# Substitutions in an antibody Fv directed at an MJ0042 family protein

The target is an MJ0042 family finger-like domain-containing protein from *Paucidesulfovibrio*, or possibly one domain of it.

Target sequence: MTVEKTYQAGDAIESKCNRCKDVRMHVVVAMDGGEIVKVQCKTCGSLHKHPKAKKTTAKRPRGSRAVAKTVKALKNAAEQVQDWENALNGKDMGSAKPFGSEGSAVVGGLIDHPKFGVGVVQKLVPPNKMEVLFRNGPKLMVQTM

Starting Fv: VH: DVQLQESGPSLVKPSQTLSLTCSVTGDTIDDDQWSWIRKFPGNRLEYMGFVPELADPFYNPSLKSRISITRDTSKNQYYLDLNSVTTEDTATYYCANITRNYWGQGTLVTVSA VL: DIVLTQSPATLSVTPGNSVSLSCRASQSVGQLLHWYQQKSHESPRLLIKYVTRLESGIPSRFSGSGSGTDFTLSINSVETEDFGMYFCQQGKGVNLTFGGGTKLEIK

Modelled complex:
């Protein structure tokens, strides 16, 4: 009787590292149910999706040996927060309007959202939506008016 | 209401890995920034890091390669692993979402031989 | 790291009097400065966010001021339930830091 290994967040797993172009030990960083969503390479620290076992008959092109290609830096948490800080520059955060308060949103206005905190209205999306930049990234949401 | 509850051992031996779970009820963890914070004896607070949904986790540089913060959306939990602990890691550990002002009650972890 | 220096370390006050607690940042944090209260065996309690925004449910005797590097938490007419630790916390960037705290105690 064969028992499939069940992984959980924090477990070590062998995976092909996209940056190292080789099989390396990783830490499981994110799970969704029983599926591994994201892993972090213990050798280089890069984060990537965990490739699922390949059972298809589709053949990938036989490429050259894995050359360490420069992986474009993914927008990291620091860059995301910097975008938010830049958008807040010169604005009075003490005057942010509570999300759902009366009045139309305006581009450049501040919204204090109960889940996402203070955000900056970036764009109005007719008929009744807006894009708001929060510390954790842009969100598309319905204006409450 | 949203509640955060820390769970895990209260005593860990030096050189071992400290592992804690934060269980979140009343909301989902799927698109928020979920953090670990610790309070040392003497009332010093240290932000340890967070795991976002769509970006790399952030870890406090003072913890460097010792820390891992991970999550499982289906269980609505997120986790702290701190490797190679010493007595200097004795603290009360909080899970928190600072933006939403959610804090767990805290769990004291003692590192002792 | 942005270092937050709180002063004084301990502040003794008779209830009914007013006090001010100082927080100084080693570099500008703009408006990204928050104040917490923490009593023994409790989790931190947010009082004020973004320098001046009073959190819901916090009494109006608490107020905040300052900008950039110099910040003040003021408590007008201190009540007995106000004794405890007070921390400032900066939110610039991803590496959040806390001040060393001010203990507010009864005189």
């Amino acid at each position: 009787m064969t028992v499939e290994k069940t992984y959980q967040a924090g477990d070590a797993i062998e995976s092909k590292c996209n940056r190292c172009k080789d099989v390396r030990m990783h830490v499981v960083v994110a799970m969704d149910g029983g599926e591994i969503v994201k892993v972090q390479c213990k050798t280089c620290g890069s984060l990537h999706k965990h490739p699922k076992a390949k059972k298809t008959t589709a053949k990938r092109p036989r490429g050259s040996r894995a050359v360490a290609k420069t992986v474009k830096a993914l927008k990291n948490a620091a860059e995301q927060v910097q975008d938010w800080e830049n958008a807040l520059n010169g604005k009075d955060m003490g005057s942010a309007k509570p999300f759902g308060s009366e009045g139309s949103a305006v581009v450049g206005g501040l919204i204090d959202h109960p889940k996402f905190g203070v955000g900056v209205v970036q764009k109005l999306v007719p008929p009744n939506k807006m894009e708001v930049l929060f510390r954790n990234g842009p969100k598309l949401m319905v204006q409450t008016m | 209401d949203v509640q955060l509850q820390e769970s895990g051992p209260s005593l860990v031996k030096p050189s071992q890995t400290l592992s804690l779970t934060c269980s979140v009820t009343g909301d989902t963890i799927d698109d928020d920034q979920w953090s670990w914070i610790r309070k040392f004896p003497g009332n010093r607070l240290e932000y340890m890091g967070f795991v976002p949904e769509l970006a790399d986790p952030f870890y406090n540089p003072s913890l460097k390669s010792r820390i891992s913060i991970t999550r499982d959306t289906s269980k609505n939990q997120y986790y702290l692993d701190l490797n190679s602990v010493t007595t200097e890691d004795t603290a009360t550990y909080y899970c928190a979402n600072i933006t939403r002002n959610y804090w767990g009650q805290g769990t004291l972890v003692t590192v002792s031989a | 790291d942005i270092v937050l220096t709180q002063s004084p370390a301990t502040l003794s006050v008779t209830p009914g009097n007013s006090v001010s607690l100082s927080c100084r940042a080693s570099q500008s944090v703009g408006q990204l400065l928050h104040w917490y209260q923490q009593k023994s065996h409790e989790s931190p309690r947010l009082l004020i966010k973004y320098v001046t925004r009073l959190e819901s449910g916090i009494p109006s005797r608490f107020s905040g001021s300052g900008s950039g590097t110099d910040f003040t938490l003021s408590i007008n007419s201190v009540e007995t339930e106000d004794f405890g630790m007070y921390f400032c916390q900066q939110g610039k960037g991803v590496n959040l830091t806390f001040g060393g705290g001010t203990k507010l105690e009864i005189k």

The site combines a helical surface, including Ala77, Trp84, Glu85 and Met93, with strand and loop residues such as Asp112, Lys115, Phe116, Arg135 and Asn136. Antibody residues are marked HC (heavy chain) or LC (light chain), target residues are unmarked, and numbering is sequential along each chain. All structures and outcomes are computed predictions, not measurements. Each design is compared with the reference, the best sequence so far.

## Design 1: HC Asp56Arg; LC Leu32Glu, Lys49Gln, Gly93Arg

Initially, LC Leu32 rests against Trp84, Glu85 and Met93, LC Lys49 pairs with Asp112, and the LC Gly93 backbone hydrogen-bonds to Glu85 and Arg135. HC Asp56 has no stable partner. The design is inferior by the score. HC Arg56 reaches Asn76 and Ala77, but the salt bridge and both hydrogen bonds disappear, and Glu85 probably repels LC Glu32.

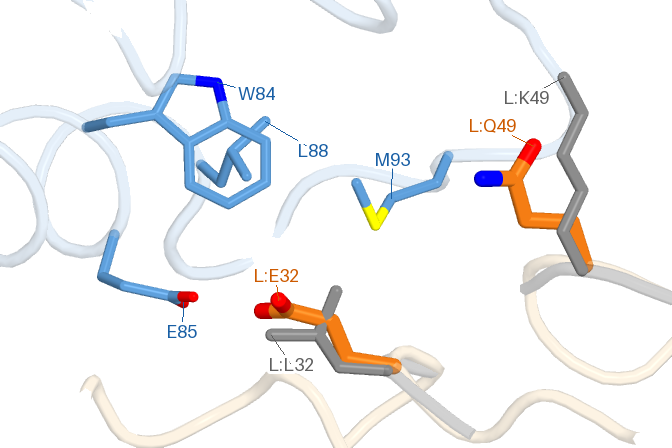
LC Leu32Glu and Lys49Gln with Trp84, Glu85 and Met93, showing old side chains in gray, new ones in orange and target residues in blue. Throughout, dashed lines are the polar contacts of just the one model drawn; a bond that most other predictions lack is treated as absent in the text.

## Design 2: HC Thr28Glu, Asp56Phe; LC Gln31Asn, Tyr50Leu

LC Gln31 hydrogen-bonds to the backbone of Lys91 and Met93, while LC Tyr50 lies against Met93 and Val118. Neither HC residue is engaged. The predicted effect is strongly negative. Although HC Phe56 makes broad contact in a shifted pose, LC Asn31 loses the hydrogen bonds and LC Leu50 loses Met93, which may outweigh that gain.

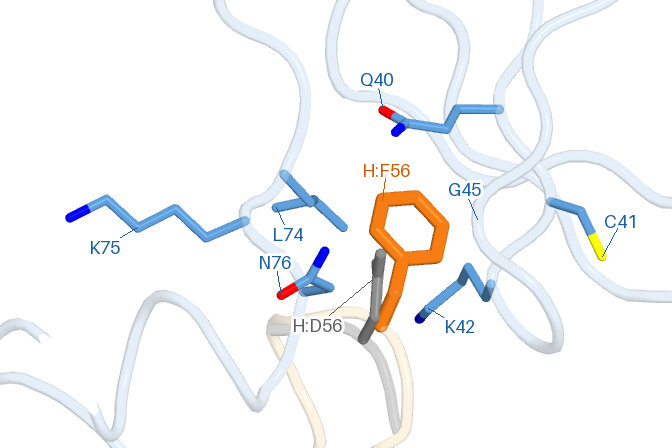
HC Asp56Phe with Gln40, Lys42, Leu74 and Asn76.

## Design 3: HC Thr28Tyr, Asp31Leu; LC Leu32Lys, Lys49Ile

HC Thr28 and Asp31 make little or no contact, whereas LC Leu32 meets the Trp84 helix and LC Lys49 pairs with Asp112. By the score, this design is far inferior. No reliable pose emerges, so blaming lost packing or charge pairing is conjecture.

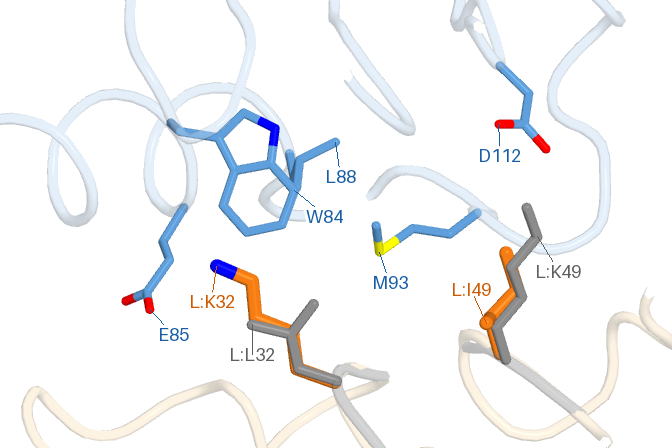
LC Leu32Lys and Lys49Ile, superposed on the reference pose, with Trp84, Glu85, Met93 and Asp112.

## Design 4: HC Asp31Glu, Pro57Val; LC Arg53Ser, Gly91Asp

LC Arg53 forms a salt bridge with Asp112 and hydrogen-bonds to the backbone of Gly94 and Ala96; the other three residues only graze the target. The predicted effect is large and negative. HC Glu31 pairs with Lys115 and the LC Asp91 backbone bonds to Arg135, but LC Ser53 holds nothing. Serine plausibly lacks the reach and charge needed there.

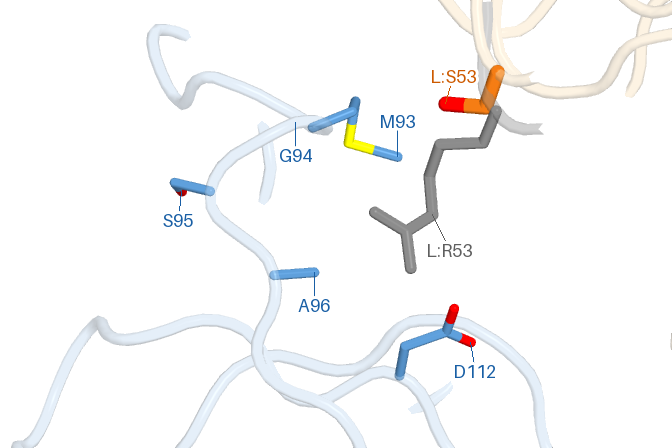
LC Arg53Ser with Gly94, Ala96 and Asp112.

## Design 5: HC Tyr59Asp; LC Arg53Gly, Gly91Thr, Val94Ala

LC Arg53 holds Asp112, and LC Val94 touches Ala77, Ala78 and Val81. LC Gly91 is marginal and HC Tyr59 unengaged. The result is far inferior by the score. The LC Thr91 backbone bonds to Arg135, but LC Gly53 and Ala94 largely disengage as the pose shifts, suggesting that two supports have been removed together.

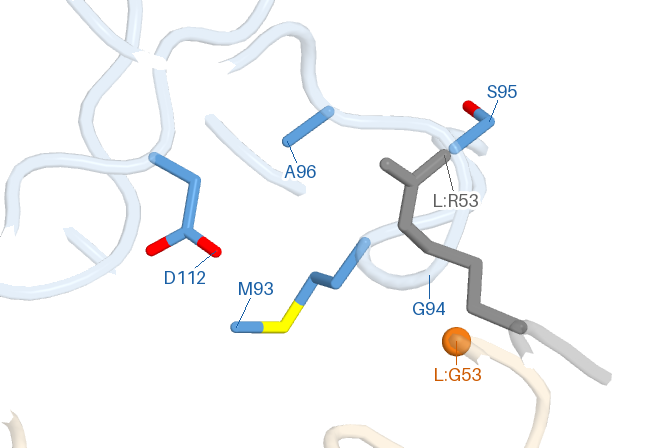
LC Arg53Gly with Gly94, Ala96 and Asp112.

## Design 6: HC Gln33Glu

HC Gln33 hydrogen-bonds to Arg135 and leans on Asn136. The predicted effect is positive, and this design becomes the reference. HC Glu33 forms a salt bridge with Arg135, which also gains a hydrogen bond from the LC Gly91 backbone in the adjusted pose. Glutamate preserves glutamine's length while adding a complementary charge, the likely source of the benefit.

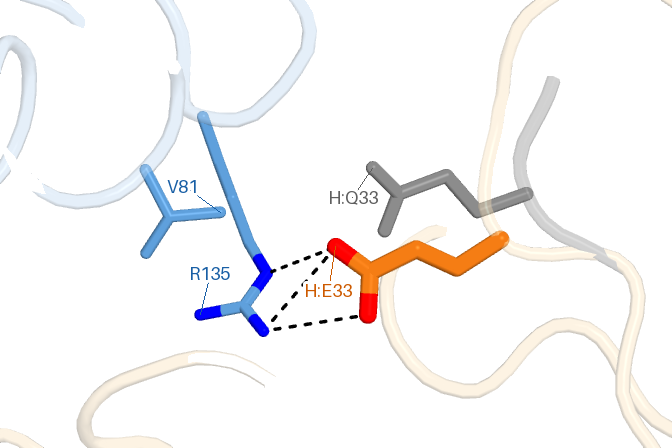
HC Gln33Glu with Val81 and Arg135.

## Design 7: HC Asp27Val, Asp31His; LC Leu32Gln, Tyr50Ser

In the new reference, HC Asp27 pairs with Lys115, HC Asp31 is peripheral, and LC Leu32 and Tyr50 both contact Trp84 and Met93. The design proves far inferior by the score. It cannot be placed with confidence, though these polar LC replacements might cover the nonpolar patch poorly.

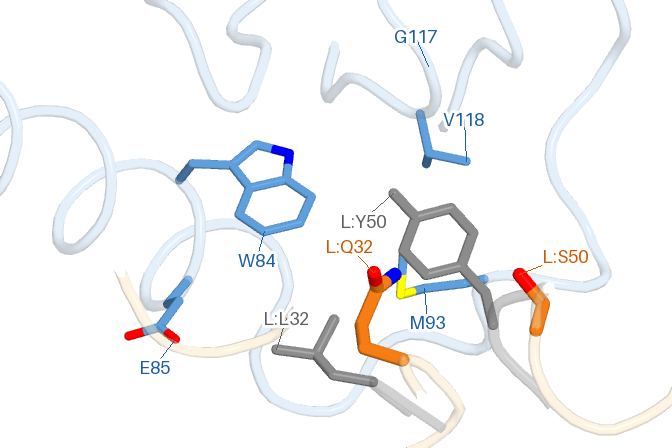
LC Leu32Gln and Tyr50Ser with Trp84, Met93 and Val118.

## Design 8: HC Thr99Asp

HC Thr99 only brushes Lys115 and Arg135. Its replacement has a strongly negative predicted effect. HC Asp99 pairs with neither, the pose moves, and LC Lys49 loses Asp112. One possible explanation is the cost of stripping water from a carboxylate that finds no partner.

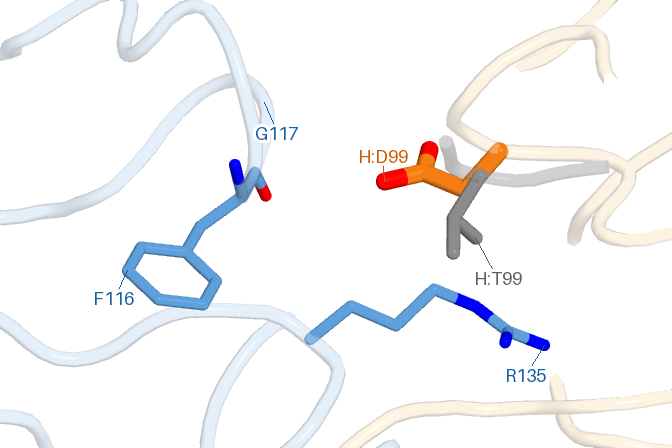
HC Thr99Asp with Phe116, Gly117 and Arg135.

## Design 9: HC Asp27Val, Thr99Ile, Tyr102Phe; LC Tyr50Val

HC Asp27 pairs with Lys115, which HC Thr99 and Tyr102 skim, while LC Tyr50 spans Trp84, Met93 and Val118. This combination is far inferior by the score. HC Ile99 meets Phe116 and Arg135, but the Lys115 salt bridge disappears and LC Val50 retains only Met93. Either loss could be responsible.

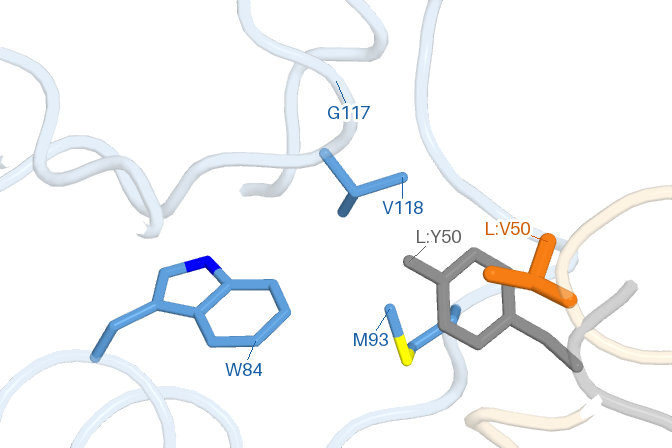
LC Tyr50Val with Trp84, Met93 and Val118.

## Design 10: HC Thr99Ile

Here HC Thr99, in faint contact with Lys115 and Arg135, is substituted alone. The predicted effect is roughly neutral, and the reference stands. HC Ile99 settles against Arg135 and appears tolerated, which points to the other substitutions as the problem in design 9.

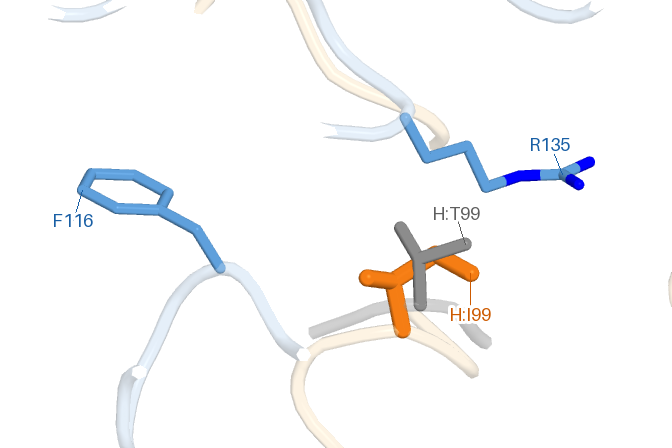
HC Thr99Ile with Phe116 and Arg135.

## Design 11: LC Gly93Asp

LC Gly93 bonds through its backbone to Glu85 and Arg135. By the score, the variant is far inferior. LC Asp93 keeps only the Arg135 bond, and the shifted pose separates LC Leu32 from Met93 and LC Arg53 from Ala96. Because arginine here also lacks the Glu85 bond in design 1, glycine's small size or flexibility may matter more than charge.

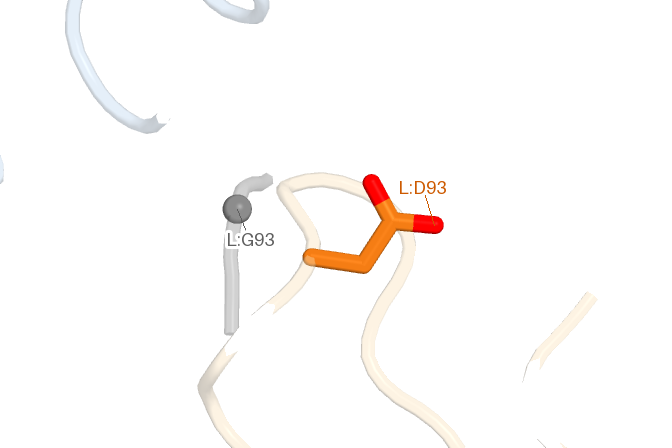
LC Gly93Asp, with no target residue near enough to be drawn.

## Design 12: HC Asp32Glu, Pro52Arg, Ile98Leu, Thr99Ile

HC Asp32 touches Asn136, HC Thr99 grazes Lys115 and Arg135, and HC Pro52 and Ile98 lack stable contacts. The design is superior by the score and becomes the reference.

In a shifted pose, HC Arg52 hydrogen-bonds to Gln80 and the Asn136 backbone, HC Glu32 lies against Lys115, and HC Ile99 contacts Phe116 and Arg135. HC Leu98 remains unengaged, while HC Asp30 takes over the Lys115 salt bridge from HC Asp27. The arginine's long reach is a plausible contributor, but no single substitution can be credited.

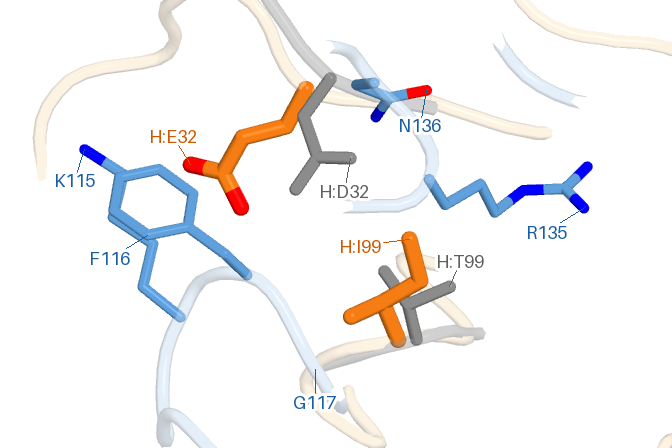
HC Thr99Ile and Asp32Glu with Lys115, Phe116, Arg135 and Asn136.

## Design 13: HC Glu33Gln, Leu54Tyr; LC Lys49Tyr, Gly91Trp

HC Glu33 and LC Lys49 form salt bridges with Arg135 and Asp112, respectively. Backbone hydrogen bonds link HC Leu54 to Lys75 and LC Gly91 to Arg135. A strongly negative effect is predicted. HC Gln33 instead hydrogen-bonds to Asn136 and LC Tyr49 to Asp112, while HC Tyr54 detaches. Added packing of LC Trp91 against Arg135 apparently cannot offset these losses.

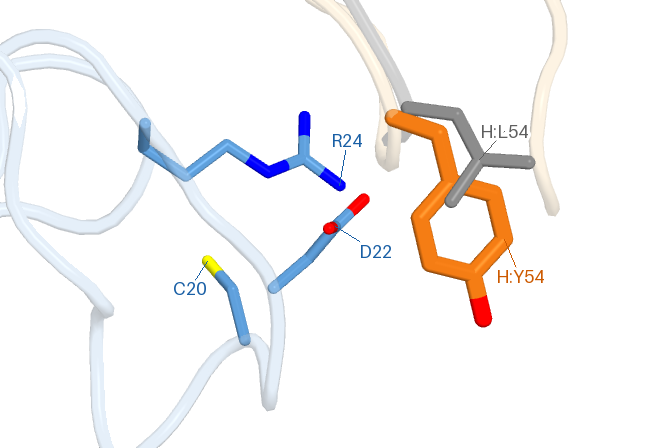
HC Leu54Tyr with Cys20, Asp22 and Arg24.

## Design 14: HC Arg52Ser, Glu53Leu, Asp56Lys; LC Gln31Val

Hydrogen bonds join HC Arg52 to Gln80 and Asn136, HC Asp56 to Lys75 and Ala77, and LC Gln31 to Lys91 and Met93. HC Glu53 skims Leu74. The design is inferior by the score. HC Leu53 meets Val27 and HC Lys56 meets Leu74, but of those hydrogen bonds only the one to Lys75 survives. The new packing seems a poor exchange.

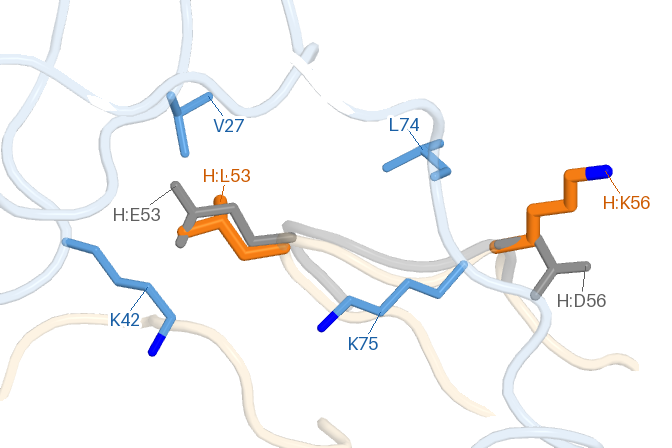
HC Asp56Lys and Glu53Leu with Val27, Lys42, Leu74 and Lys75.

## The resulting Fv: HC Asp32Glu, Gln33Glu, Pro52Arg, Ile98Leu, Thr99Ile

Design 12 is the best overall, far superior to the start by the score, with a confidently predicted interface and an unchanged LC.

Final Fv: VH: DVQLQESGPSLVKPSQTLSLTCSVTGDTIDDEEWSWIRKFPGNRLEYMGFVRELADPFYNPSLKSRISITRDTSKNQYYLDLNSVTTEDTATYYCANLIRNYWGQGTLVTVSA VL: DIVLTQSPATLSVTPGNSVSLSCRASQSVGQLLHWYQQKSHESPRLLIKYVTRLESGIPSRFSGSGSGTDFTLSINSVETEDFGMYFCQQGKGVNLTFGGGTKLEIK

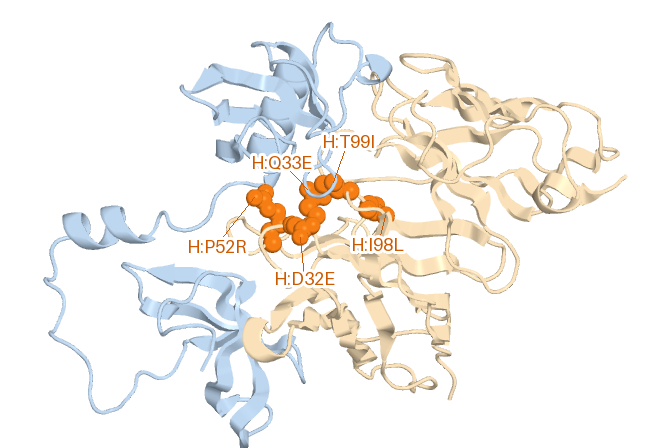
The final complex, with the target pale blue, the Fv pale orange and the substituted side chains as orange spheres.

## What the predictions favor

On the HC, the predictions favor glutamate at position 33 opposite Arg135, the only gain isolated by a single substitution. As a group, they also favor a long hydrogen-bond donor at HC 52, acidic residues at HC 30 and 32 near Lys115, and isoleucine at HC 99, although that isoleucine is neutral alone. Backbone bonds from HC 54 and 56 to Lys75 extend the interface.

On the LC, they favor retaining Lys49 and Arg53 opposite the target's Asp112, and LC Leu32 and Tyr50 over the nonpolar surface around Met93. LC Gln31 supplies hydrogen bonds to the target backbone, and LC Val94 covers Ala77 and Ala78. These preferences are inferred from combined substitutions.

The clearest things to avoid are aspartate at HC 99 and aspartate in place of LC Gly93, each strongly unfavorable alone. Polar or charged residues at LC 32 and smaller ones at LC 50 or 53 also accompany poorer predicted binding, even when new contacts form elsewhere.